The target is a SET domain-containing protein from Morchella.

Target sequence: MTTESPFVILDVPNKGQSVFAVRFIPAGTSLFQEPPIITVEDAQATAKIVSLNRAFSQLSAEQKTAYLSLCNSQPASDTALTEVDIAVLGIWKTNTFVLDDQGMINGIFQMSSRLNHSCLGGENAHWEWSEEEKLMRFWTDRDIEAGEEITHCYRPDWRMGTKNRREALMENYGFWCTCKVCESPEED

Starting binder sequence: MLKISVESDEEREFFMKLGKYLDDEEISEEAIAMKALFKYLLKRGKDFDDYDEDELVDLLYQALIENGTDDDEAYRLAEKYIRRIMRRMR

All structures and binding outcomes here are computational estimates, and none has been measured.

## Mutant 1: K20F

I'd call K20F a heavy loser for predicted binding, so the starting design remains our reference, the best design so far. Binder K20, in helix 1, only grazes target R159. With phenylalanine there, the binder cannot be placed reliably on the target. An aromatic ring may be a poor substitute for a flexible polar chain here, though so faint a contact hardly explains the size of the loss.

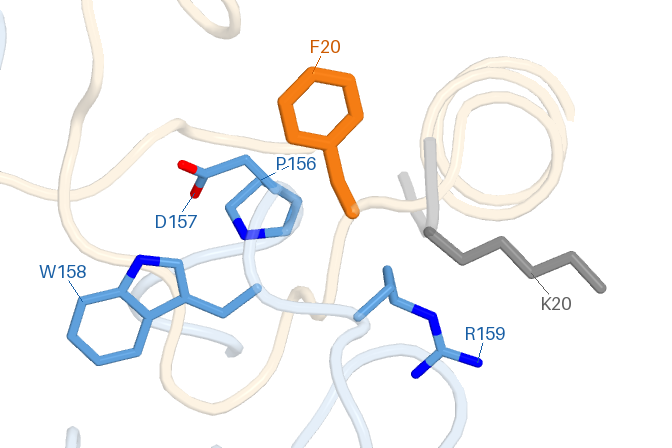
K20F laid onto the reference pose, with the old side chain in gray, the new one in orange, and target P156, D157, W158 and R159 in blue. Only one of the repeated predictions is pictured each time, with dashes for its possible hydrogen bonds; only those that persist from model to model count as bonds in the text.

## Mutant 2: G19L

Carrying G19L, the modelled complex appears far less stable than the reference. Binder G19, also in helix 1, lies at the edge of contact with target D157 and R159. The mutant has no dependable pose to inspect, but glycine has no side chain, and there may simply be no room for a leucine.

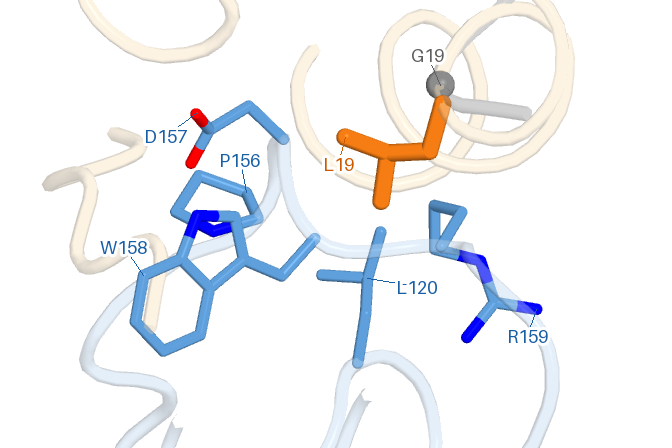
G19L superimposed on the reference pose, with target L120, P156, D157 and R159.

## Mutant 3: I32K

With I32K, the predicted complex seems much more loosely bound. In the reference, I32 of binder helix 2 rests against target V98, Q102 and G103. The lysine version finds no convincing arrangement, plausibly because it puts a charge that prefers water where a nonpolar side chain was packed.

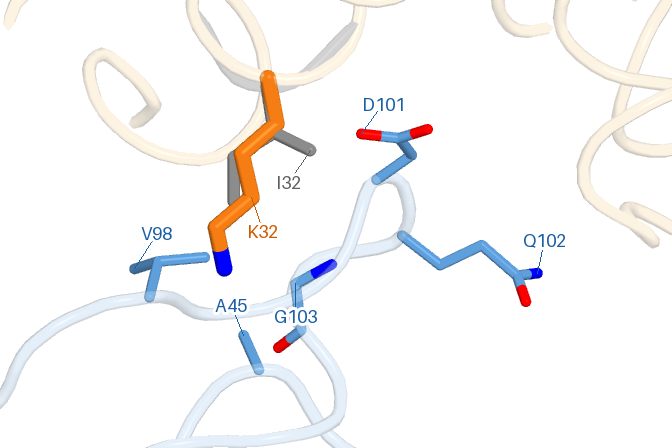
I32K laid onto the reference pose, with target V98, D101, Q102 and G103.

## Mutant 4: E25I+T69Y

Should the binder carry E25I+T69Y, its affinity is expected to fall sharply. Both positions lie in binder loops: E25 has a backbone hydrogen bond to target R155, and T69 brushes target Q102. Each substitution makes its site more hydrophobic, and the pose becomes uncertain. We cannot tell which does the damage.

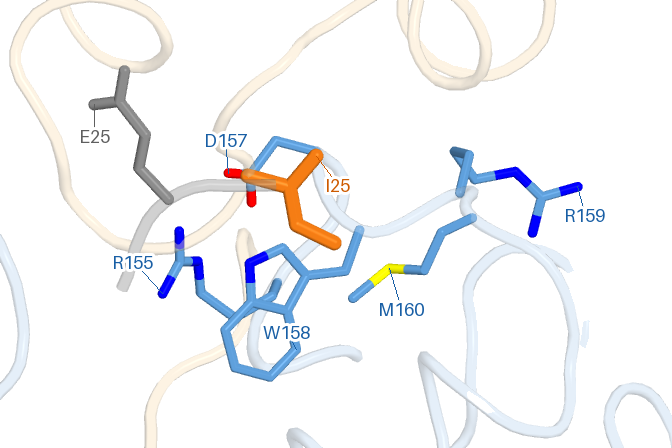
E25I overlaid on the reference pose, with target R155, D157, W158 and M160.

## Mutant 5: K20Q

I'd call K20Q neutral for predicted binding, and the reference keeps its lysine. Glutamine grazes target R159 just as lysine does, while elsewhere binder N67 loses its backbone hydrogen bond to target Q102. Set beside K20F, this suggests that position 20 can do without a positive charge if it stays flexible and polar.

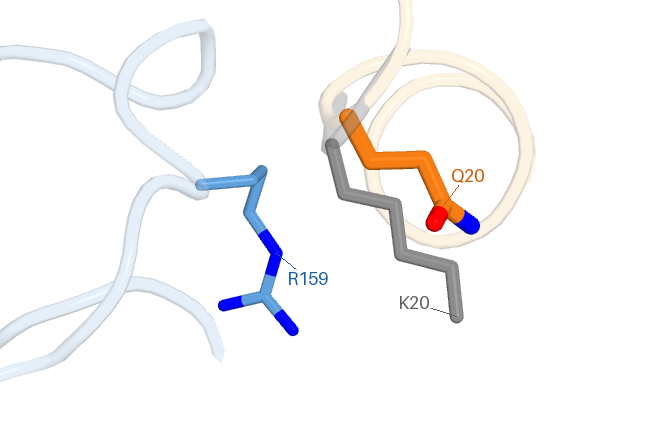
K20Q shown with target R159.

## Mutant 6: D24Y+T69N

Carrying D24Y+T69N, the complex appears far less stable than the reference in the prediction. Binder loop residue D24 makes only glancing contact with target W158 and M160, as binder T69 does with target Q102. These contacts explain little, and the mutant gives no trustworthy pose. Both pairs that alter T69 fare badly, but neither isolates it.

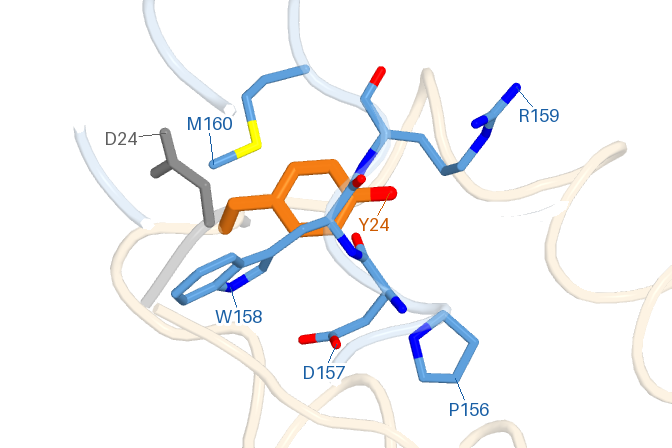
D24Y laid onto the reference pose, with target D157, W158, R159 and M160.

## Mutant 7: E7S

With E7S, the modelled complex seems far more loosely bound. E7, in the binder's N-terminal loop, lies against target E128, bringing like charges close together. Serine would remove that repulsion, yet the binder no longer settles into a clear position. Perhaps the packing of the longer side chain is worth more than its charge costs.

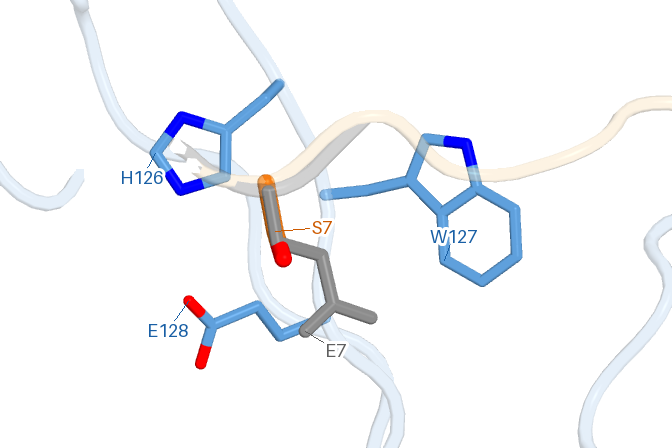
E7S shown with target H126, W127 and E128.

## Mutant 8: M1E

Should the binder carry M1E, its predicted affinity will drop steeply. M1, at the binder's N-terminal tip, leans on K93 in a target helix. Glutamate could in principle pair with that lysine, but no reliable pose emerges to support the idea. Losing the methionine's packing may contribute, though the cause remains unclear.

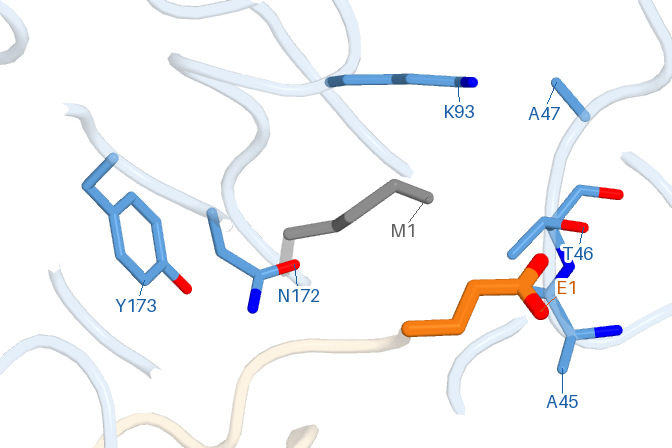
M1E superimposed on the reference pose, with target K93, N172 and Y173.

## Mutant 9: F15W

I'd call F15W a big winner for predicted binding, and this mutant becomes the reference. In binder helix 1, the old and new rings both lie against P156 and D157 of a target loop. Binder L22, meanwhile, loses its packing against target D157. Aromatic faces suit proline rings, and since position 15 keeps the same partners, the likely gain is that the broader tryptophan covers them more fully.

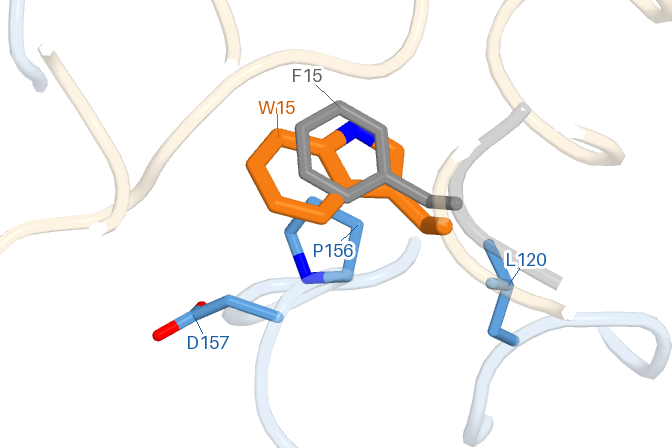
F15W shown with target L120, P156 and D157.

## Mutant 10: I32T

Carrying I32T, the computed complex appears less stable than the reference, so isoleucine stays. Binder I32 here packs against target Q102 and G103, whereas the smaller, more polar threonine only skims target V98 and D101. Together with I32K, this suggests that the site needs nonpolar bulk.

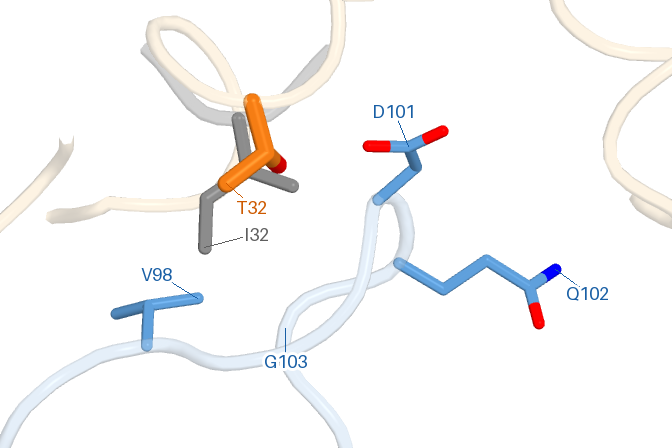
I32T shown with target V98, D101, Q102 and G103.

## Mutant 11: K3L+W15I

With K3L+W15I, the predicted complex seems much more loosely bound, and neither substitution is kept. Binder K3 nestles against target N95, F97, Y154 and Y173, and its backbone hydrogen bonds to the backbone of target T96 and V98. Binder W15 covers target P156 and D157.

Leucine lacks the lysine's reach and its charge, which can interact favorably with aromatic rings, while isoleucine lacks the tryptophan's flat face. Either change, or both, could explain why the mutant has no well-defined pose.

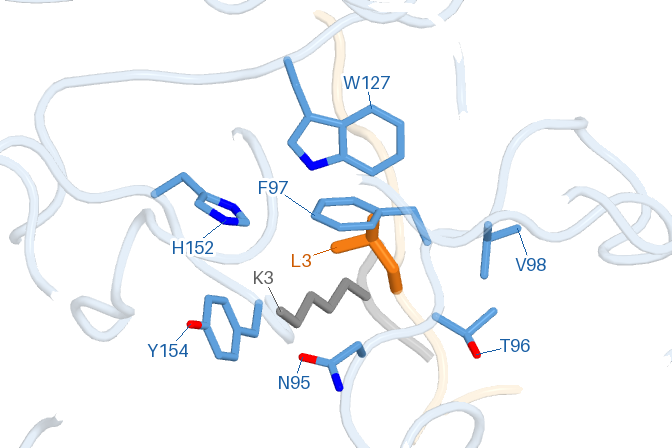
K3L laid onto the reference pose, with target N95, T96, F97, V98 and Y154.

## Mutant 12: L2P

Should the binder carry L2P, its affinity is expected to rise, so P2 joins W15 in the reference. Proline preserves the leucine's packing against target T96 and V98. It gives up a backbone hydrogen bond to target Y173, and binder K39 stops packing against target D101. The contacts alone therefore do not explain the gain. Proline restricts backbone rotation and may hold this loop closer to its bound shape.

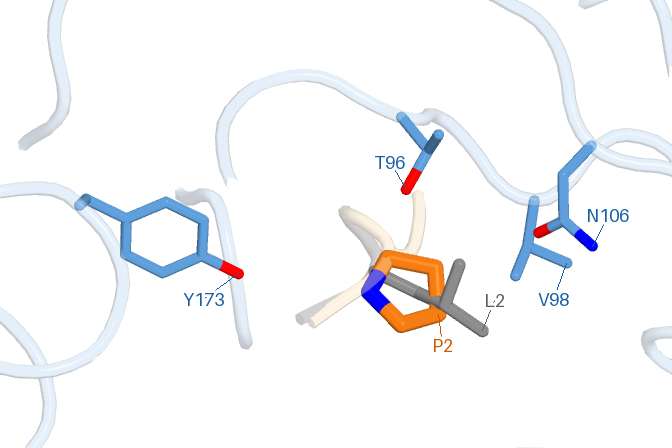
L2P shown with target T96, V98, N106 and Y173.

## Mutant 13: M1D+S28Y

I'd call M1D+S28Y a winner for predicted binding, and both substitutions enter the reference. Beforehand, binder M1 packs against target N172 and has backbone hydrogen bonds with target K93 and Y173, while S28 in binder helix 2 hydrogen bonds to target R155. Afterward, D1 only brushes target K93, T96, R155 and Y173, and Y28 lightly touches target V98, G103, N106, R155 and D157.

The firmer new contacts arise elsewhere: binder P2 now also packs against target F97 and N106, and binder L22 returns to target D157. The benefit may thus come from a reseating of the interface, and we cannot credit either substitution alone. Since M1E fared so poorly in the starting design, this is no general case for an acidic first residue.

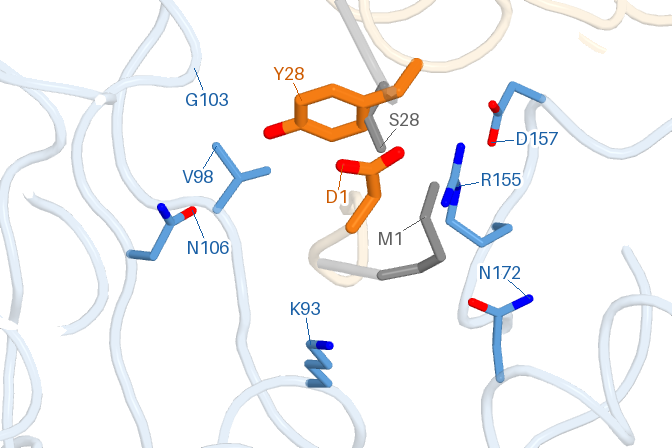
M1D+S28Y shown with target K93, V98, N106, R155, D157 and N172.

## Mutant 14: I4M

Carrying I4M, the modelled complex appears less stable than the reference, which keeps I4. Both versions of this binder loop residue hydrogen bond, backbone to backbone, with target Y154 and rest on target P156. Methionine, however, trades packing against target R155 for V98.

Elsewhere, binder D1 gains a backbone hydrogen bond to target Y173, but binder L22 and N67 lose their packing against target D157 and D101, respectively. The stiffer, branched isoleucine may seat the binder better.

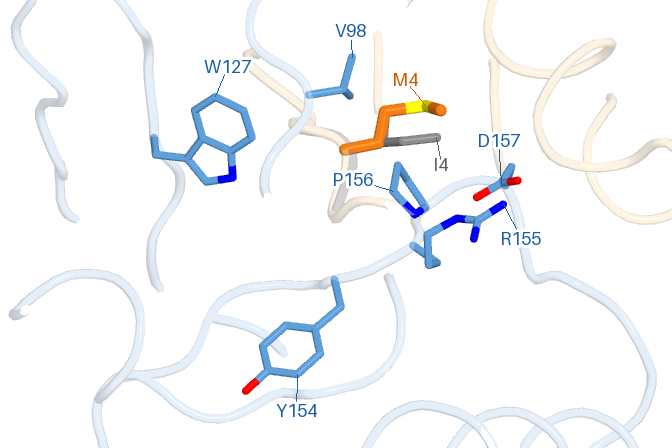
I4M shown with target V98, Y154, R155 and P156.

## Mutant 15: D1G

With D1G, the predicted complex seems more loosely bound, so aspartate stays. Where binder D1 has only light contacts, glycine forms backbone hydrogen bonds to target N172 and Y173, and binder Y28 gains packing against target V98. In exchange, binder P2 loses its packing against target F97, as binder I27 does against target D157 and W158. That lost packing, perhaps along with a floppier terminus, seems to outweigh the new bonds.

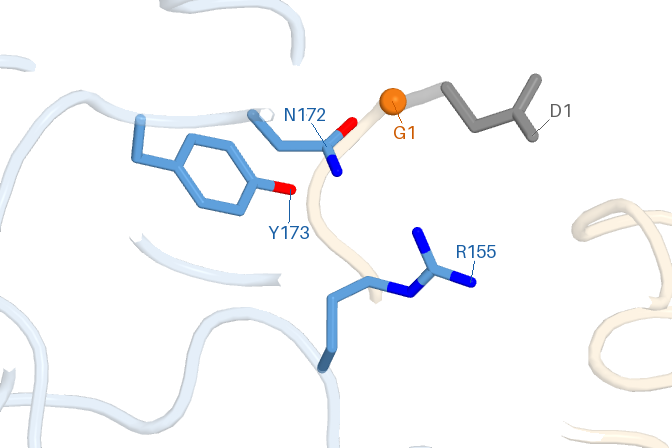
D1G shown with target R155, N172 and Y173.

## What the target wants

The best design carries M1D+L2P+F15W+S28Y. It has a confidently modelled interface and is predicted to bind far better than the starting design.

Final binder sequence: DPKISVESDEEREFWMKLGKYLDDEEIYEEAIAMKALFKYLLKRGKDFDDYDEDELVDLLYQALIENGTDDDEAYRLAEKYIRRIMRRMR

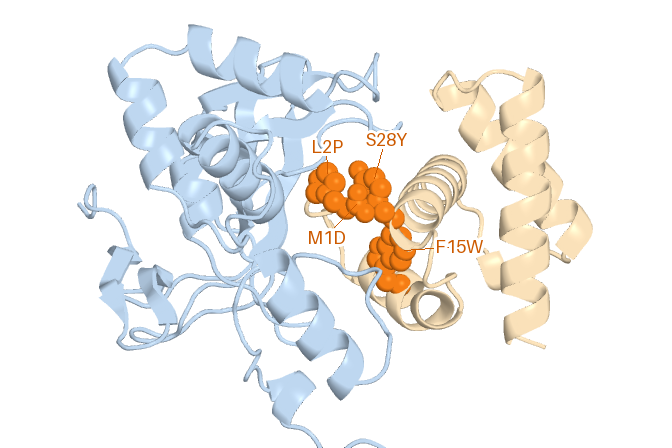
The whole final complex, with the target in pale blue, the binder in pale orange, and the side chains that differ from the start as orange spheres.

The predictions favor a binder whose N-terminal loop pairs with the target's backbone at T96, V98 and Y154. Along that loop they prefer proline at position 2 and isoleucine at 4, and retain the long side chains of K3, among the target's aromatic rings, and E7, against target H126 and E128. Binder D1 and Y28 are favored as a pair.

From the helices, the predictions favor a broad aromatic ring at binder position 15 over target P156 and D157, and a nonpolar side chain at 32 against target V98, Q102 and G103. Glycine suits position 19, and a flexible polar residue suits 20. Other modelled contacts are untested by substitution: binder V6, R12 and M16 pack around target L120, and salt bridges link binder D9 to target R142, binder R12 to target E123 and D141, and binder K39 to target D101.

The changes predicted to weaken binding, and so best avoided in this binder, include glutamate or glycine at position 1, methionine at 4, a short side chain at 7, bulk at 19, an aromatic ring at 20, and a charged or polar residue at 32.